Client: The target is the regulatory protein RecX from Pseudomonadota: MNLLARREHSRWELLRKLRRRFSDDQLLATELQRLTNENLQSDERYAQSYAWQRSGRGYGPLRVRQEMRERGLSDSEIASAFDNVELDWFALATEAFHKKFGDPAPVDLKEKARRIRFMQYRGFSAEHYQHLVDD

The starting nanobody, numbered sequentially along its chain, is: QVQLQESGGGLVQAGGSLRLSCAASGRTSSIAAMGWFRQAPGTEREFVAAIQWSVDSAYYADSVKGRFTISIDKAKNTVYLQMNSLKPEDTAVYYCAAVGDDSDDLGFSYWGQGTQVTVSS

Here is the predicted structure of the unmutated complex.
């Protein structure tokens, strides 16, 4: 299966691999066109697999989107992947918070700021975690 | 550091059902997801289904949607694959696999030894 396999590649990753194999620009252009025609769905499958796997590791949508852009996916491909995998970012933020800090509880301002920074580092937005850090 | 042990394979008539189990042991706190792959002789290993460890998010290959259900029992560190309406083309060795939280790369890092499923017509 291509959705969760290590062999999924974005178009940009395929181009980088092809440049290592083909020094002749004419051969590279021909092979890239063939792979594009055969694998238009592979960027969609790659995006869905990426979003699904990274969110399961406790990363939020802001970080996952940025990682996907760095791998050459467009904003529309990223949005489509998030829609297709139907991720519950509120549930994912709650689980990431609980794994790191346990159940929500009132804490002093230094600890509250530390907790907010962790959730932001993981790539969650305030709407996803605000209820976990509000008094 | 994660060991996976499959069970529940066997011989079944077409149209029948079978439930596979995969128990995880070792450093199970590092598991982010678990899933099932299968391989028939002379073919590449193919994805069947996967489920996130933390939340109820499951993914299925198109060929098994509606017939197979993946589920998890976190207390037993076990993932299940309920296979209904089995067809001869489902015949394969089924492998349990797990994704650890220790890599930025996509893919499954831990694998079981496999369990044979044979669907006779």
């Amino acid at each position: 299966m291509n959705l969760l396999a290590r062999r999924e590649h974005s178009r940009w990753e395929l181009l980088r691999k092809l440049r290592r194999r083909f020094s002749d620009d004419q051969l590279l252009a021909t092979e890239l066109q063939r792979l594009t025609n055969e694998n238009l769905q592979s960027d969609e499958r790659y995006a869905q697999s990426y979003a699904w796997q990274r969110s399961g590791r406790g990363y939020g949508p802001l970080r996952v989107r940025q990682e996907m852009r760095e791998r050459g996916l467009s904003d529309s491909e990223i949005a489509s992947a998030f829609d297709n995998v139907e991720l519950d970012w509120f549930a994912l933020a709650t689980e990431a918070f609980h794994k790191k800090f346990g159940d929500p509880a009132p804490v002093d301002l230094k600890e509250k700021a530390r907790r907010i920074r962790f959730m932001q580092y993981r790539g969650f937005s305030a709407e996803h975690y605000q209820h976990l850090v509000d008094d | 550091q994660v060991q996976l042990q499959e069970s529940g394979g066997g011989l079944v008539q077409a149209g029948g059902s079978l439930r596979l189990s995969c128990a995880a042991s070792g450093r199970t706190s590092s598991i982010a997801a678990m899933g099932w792959f299968r391989q028939a002789p002379g073919t590449e290993r193919e994805f069947v289904a996967a489920i996130q460890w933390s939340v109820d998010s499951a993914y299925y290959a198109d060929s098994v949607k509606g017939r197979f259900t993946i589920s998890i029992d976190k207390a037993k560190n076990t993932v299940y694959l309920q296979m209904n309406s089995l067809k001869p083309e489902d015949t394969a060795v089924y492998y349990c696999a797990a994704v650890g939280d220790d890599s930025d790369d996509l893919g499954f890092s831990y694998w079981g030894q496999g369990t044979q499923v044979t669907v006779s017509s």

Consultant: The structures and binding effects here are model predictions, so experiments might show something different.

Client: What do A32N in CDR1 and Q52M, D56R and A58T in CDR2 do?

Consultant: Predicted binding is stronger, and this design becomes the parent sequence. The start has no reliable placement, but now Asn32 hydrogen-bonds to target Lys99, and Met52 rests against target Trp52, Ser55 and Gly56. Thr58 and Arg56 make little or no contact, though no swap can be credited alone.

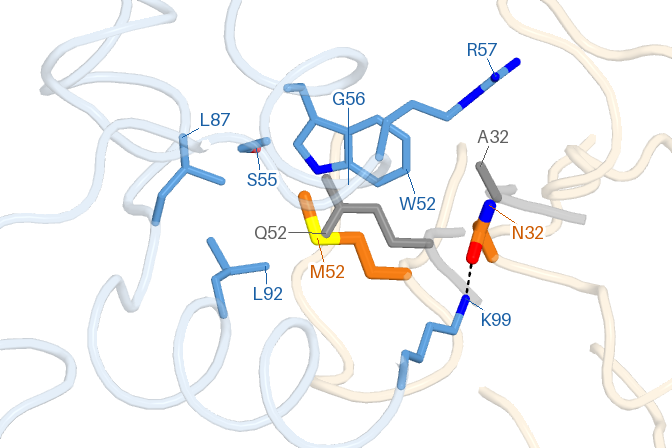
Q52M and A32N near target Trp52 and Lys99, with old side chains gray, new ones orange and target residues blue. These views use one predicted model apiece and draw its polar contacts as dashes; a bond that most other predictions lack is treated as absent in the text.

Client: What about I51T, M52H and R56G, with G107A in CDR3?

Consultant: These strengthen predicted binding and carry forward. His52 keeps methionine's packing and adds hydrogen bonding to target Trp52, while the other swapped positions remain peripheral. Binder Asn32 switches to the backbone of target Gly56, and binder Ser54 gains a hydrogen bond to target Glu95.

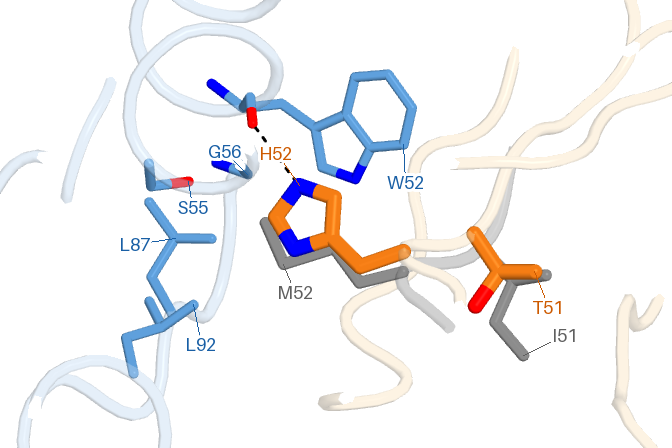
M52H and I51T near target Trp52, Ser55 and Gly56.

Client: And Y59P, D101Q, D102N and L106T?

Consultant: Predicted binding is far weaker, with no dependable pose. In the parent sequence, Tyr59 lies against target Gln48, Ser49, Trp52 and Val85, and Leu106 against target Gln53, Arg54 and Arg57. Smaller replacements probably cannot cover those patches.

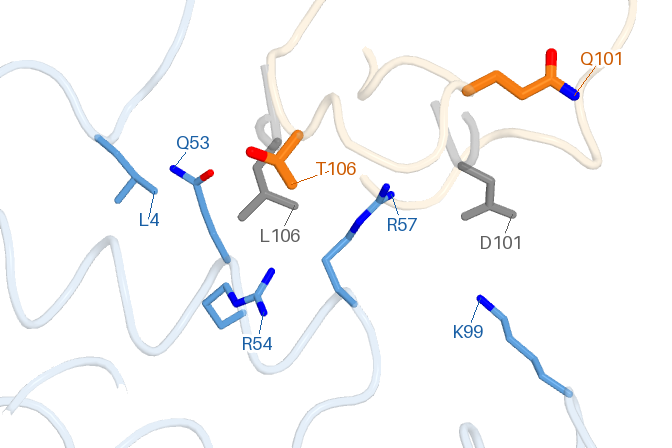
L106T and D101Q, overlaid on the parent pose, near target Gln53, Arg57 and Lys99.

Client: How do G100L, D101L and F108W fare?

Consultant: The design is much weaker in predicted binding. Both leucines keep backbone hydrogen bonds to target Arg57, but the pose shifts. Binder Phe108 holds target Met1 and Leu3, whereas Trp108 only grazes target Arg6 and Gln53. Framework Phe37 also loses Met1 and Leu3, so the larger ring may fit poorly.

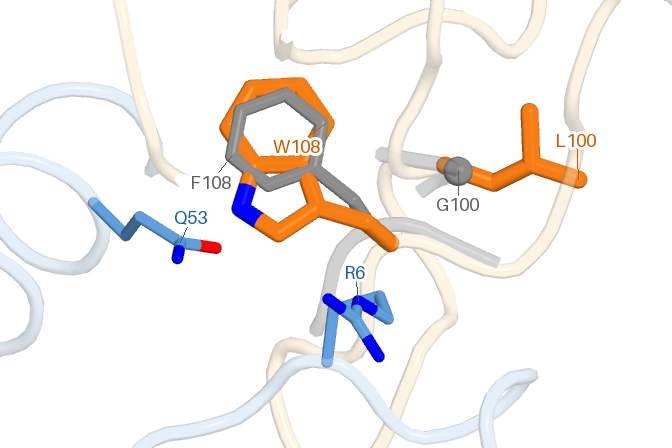
F108W and G100L near target Arg6 and Gln53, with the old binder overlaid on the new pose.

Client: What happens with H52Q, S103H and D104W?

Consultant: Predicted binding becomes far weaker, and no clear pose remains. Glutamine may not reproduce the fit of His52 against target Trp52, or the bulky CDR3 replacements may crowd target Arg57, which binder Ser103 holds through its backbone.

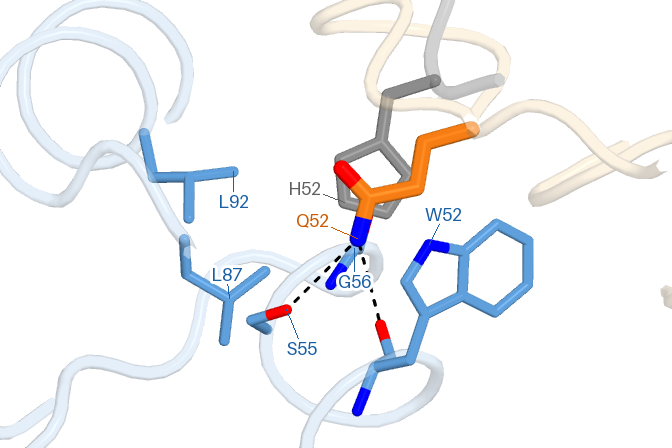
H52Q near target Trp52, Ser55 and Gly56.

Client: And H52I alone?

Consultant: That swap by itself makes predicted binding much weaker and leaves the placement uncertain. Isoleucine lacks histidine's hydrogen bonding to target Trp52, but so does the methionine accommodated earlier. Branching near the backbone is therefore a likelier problem.

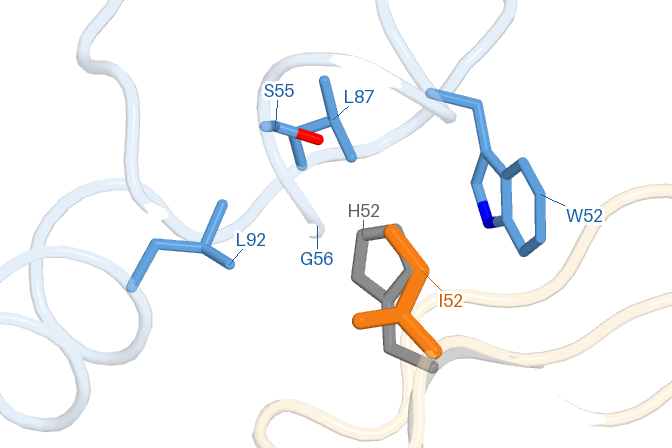
H52I, overlaid on the parent pose, near target Trp52 and Gly56.

Client: What of S57N, Y59S and F108Y?

Consultant: The prediction is far weaker binding, without a settled pose. Ser59 gives up the ring lying against target Trp52, and Tyr108 brings a hydroxyl toward nonpolar target Leu3. Asn57 might also disturb the binder's backbone hydrogen bond to Trp52.

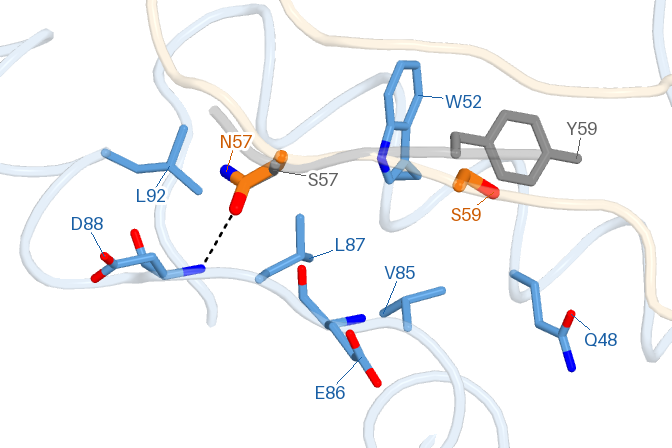
Y59S and S57N near target Gln48, Trp52 and Val85.

Client: Does A107T change anything?

Consultant: Predicted binding is about the same, so the parent sequence stays. Threonine packs against target Met1, which alanine only brushes, and binder Asp105 trades one hydrogen bond to target Asn2 for another. The added contact seems to offer little.

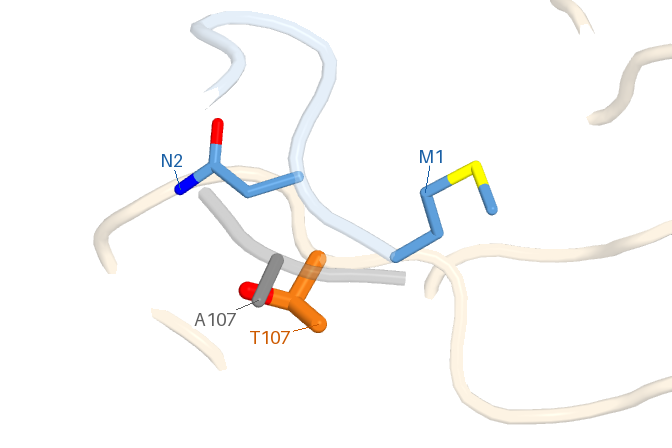
A107T near target Met1 and Asn2.

Client: How about Y59V, D101E, S103P and D105T?

Consultant: Together they weaken predicted binding. The pose shifts, and Val59 touches target Met1 and Trp52 but misses tyrosine's other partners. Glu101 keeps its backbone bond to target Arg57, which proline at 103, lacking an amide hydrogen, does not. Thr105 loses the bond to target Asn2.

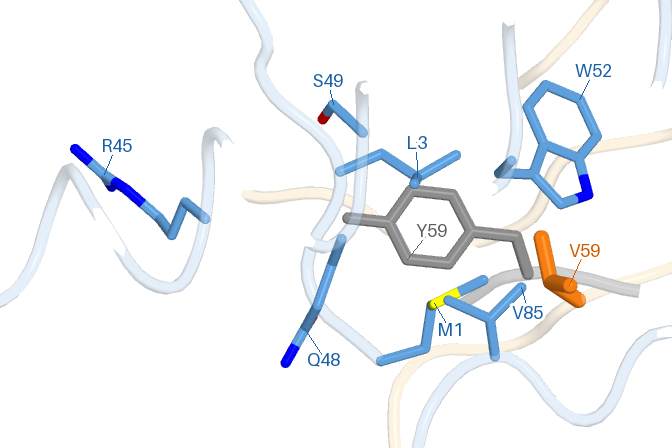
Y59V near target Met1, Gln48, Ser49, Trp52 and Val85.

Client: And D102Y, D105H and L106T?

Consultant: Here predicted binding is weaker. Thr106 hydrogen-bonds to target Gln53 but gives up leucine's packing against target Arg54 and Arg57. His105 drops the bond to target Asn2, and Tyr102 finds no lasting partner. Removing two acidic residues near these arginines may also hurt.

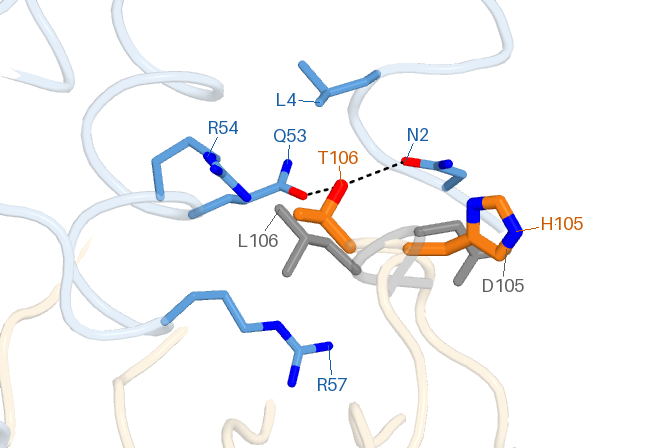
L106T and D105H near target Asn2, Gln53, Arg54 and Arg57.

Client: What comes of H52Y, S54D, S103Q and L106I?

Consultant: Much weaker binding is predicted, with no trustworthy pose. Asp54 puts a negative charge where serine hydrogen-bonds to target Glu95, probably causing repulsion. Tyr52 may also be too large for histidine's place beside target Trp52.

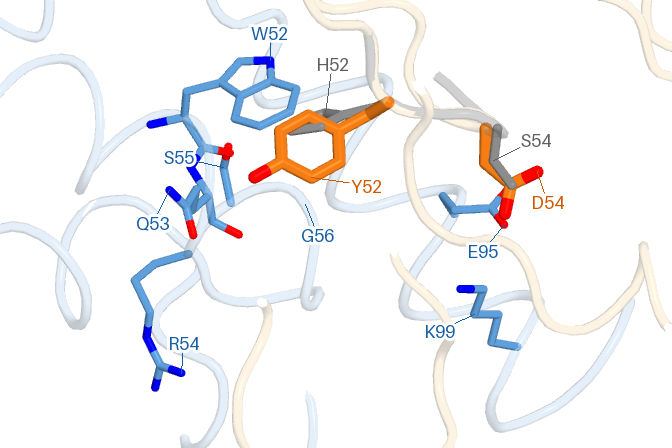
H52Y and S54D, overlaid on the parent pose, near target Trp52 and Glu95.

Client: What about A33I, T51F, H52M and F108D?

Consultant: Predicted binding turns far weaker and the pose is unresolved. Met52 fits in an earlier design, so suspicion falls elsewhere. Ile33 adds bulk where alanine meets target Trp52, Phe51 enlarges a nearby position, and Asp108 puts a charge where phenylalanine contacts target Leu3.

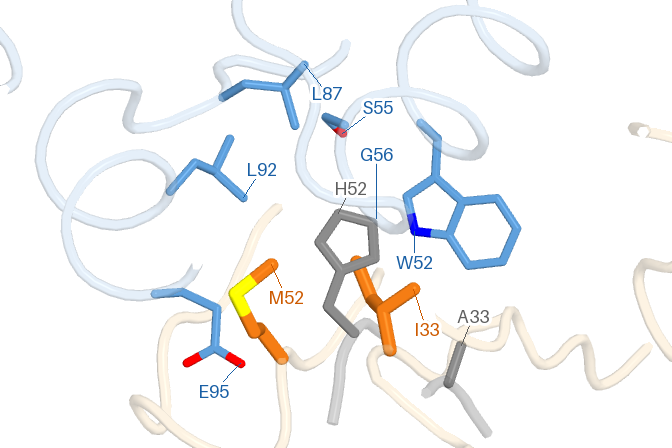
H52M and A33I near target Trp52 and Leu92.

Client: And H52N, V55T, G100I and L106K?

Consultant: This design has much weaker predicted binding and no reliable placement. Lys106 brings positive charge toward target Arg54 and Arg57. Thr55 adds polarity where valine packs against target Ala91, Leu92 and Glu95, and Asn52 may be too short to replace histidine's contacts.

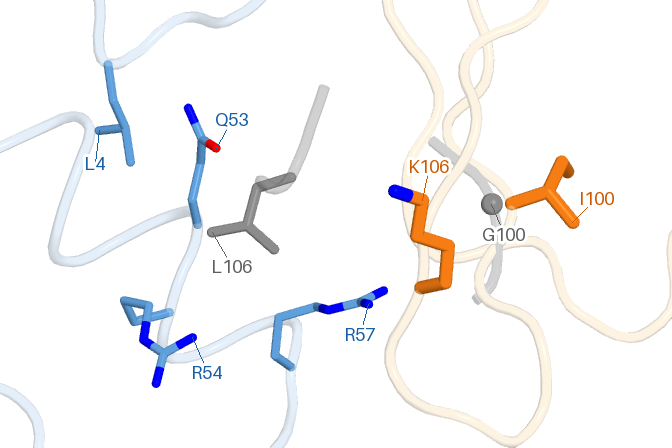
L106K and G100I, overlaid on the parent pose, near target Arg54 and Arg57.

Client: What do H52M, G100L and A107G give?

Consultant: They give stronger predicted binding and a new parent sequence. Met52 forgoes histidine's hydrogen bonds but packs against target Trp52, Gly56 and Leu92. Leu100 loses steady contact, while Gly107 hydrogen-bonds through its backbone to target Gln53 and Arg57, and binder Asp101 forms a salt bridge with target Lys99. Glycine's flexibility may help CDR3 settle, though the swaps are not separated.

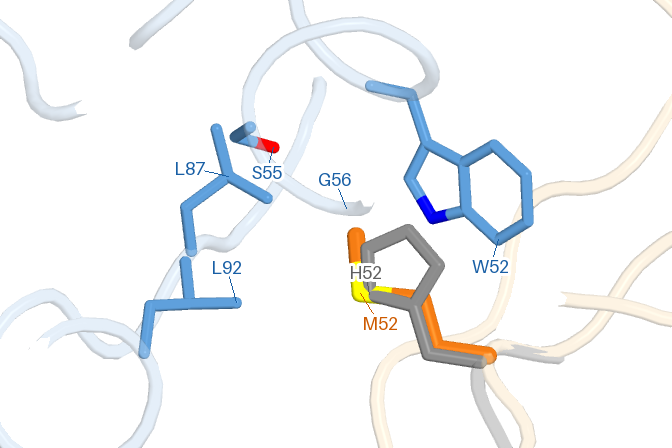
H52M near target Trp52, Gly56 and Leu92.

Client: What does G56R do?

Consultant: Predicted binding is stronger, and the swap is kept. Neither glycine nor arginine has a steady target contact here, so direct contacts don't explain it. Elsewhere, binder Phe37 regains target Leu3, Tyr59 hydrogen-bonds to the backbone of target Ser49, and Asp101 packs against target Lys99, suggesting an indirect effect.

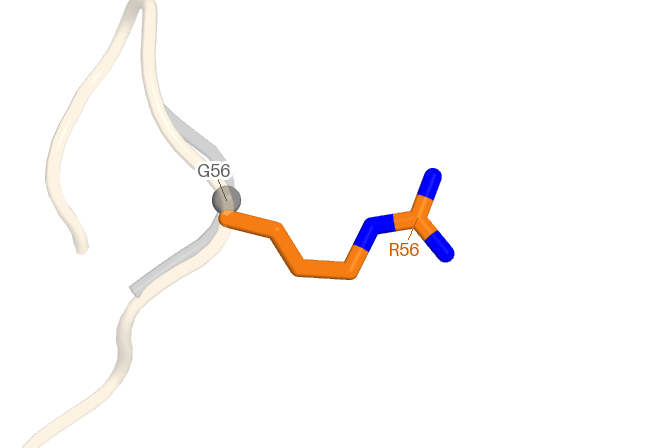
G56R, with no target residue close enough to draw.

Client: And M52Q, V55P, T58A and D102Y?

Consultant: They leave predicted binding far weaker and the pose undefined. Binder Met52 and Val55 both pack against target Leu92, so polar glutamine and a backbone-constraining proline could undo that patch. Binder Thr58 and Asp102 have little or no contact to lose.

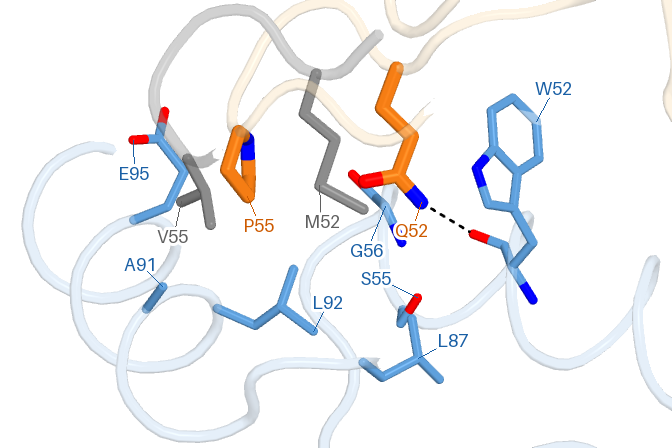
M52Q and V55P near target Trp52, Ala91, Leu92 and Glu95.

Client: Which design is best overall?

Consultant: The one produced by G56R, with a confident modelled interface and far stronger predicted binding than the start. It carries A32N, I51T, Q52M, D56R, A58T and G100L: QVQLQESGGGLVQAGGSLRLSCAASGRTSSINAMGWFRQAPGTEREFVAATMWSVRSTYYADSVKGRFTISIDKAKNTVYLQMNSLKPEDTAVYYCAAVLDDSDDLGFSYWGQGTQVTVSS

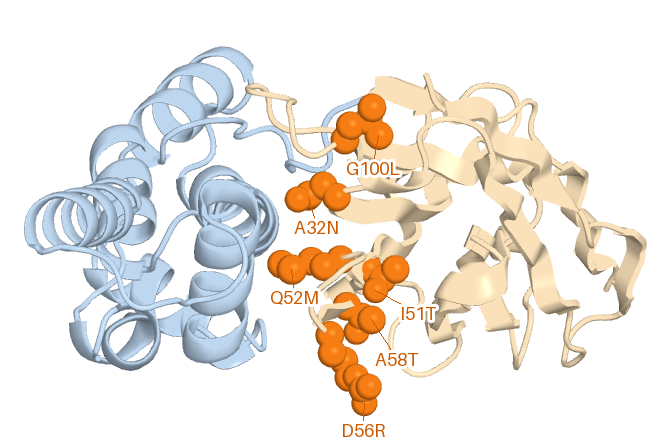
The final complex, with target pale blue, binder pale orange and side chains that differ from the start as orange spheres.

Client: What does this target want from a binder?

Consultant: The predictions favor packing around target Trp52 and Leu92, using unbranched Met52, aromatic Tyr59 and nonpolar Val55, with histidine also accommodated at 52. Binder Ser54 suits target Glu95, and acidic Asp101 suits target Lys99. In CDR3, Leu106 covers target Gln53 and Arg54, while the backbone at 103, 105 and Gly107 bonds to target Arg57. Phe108 and framework Phe37 hold target Met1 and Leu3. Arg56 helps without steady contact.

The clearest thing to avoid is isoleucine at binder position 52. Combined swaps also argue, less firmly, against shrinking Tyr59, replacing Leu106 or Phe108, and putting an acid at 54 or proline at 55 or 103.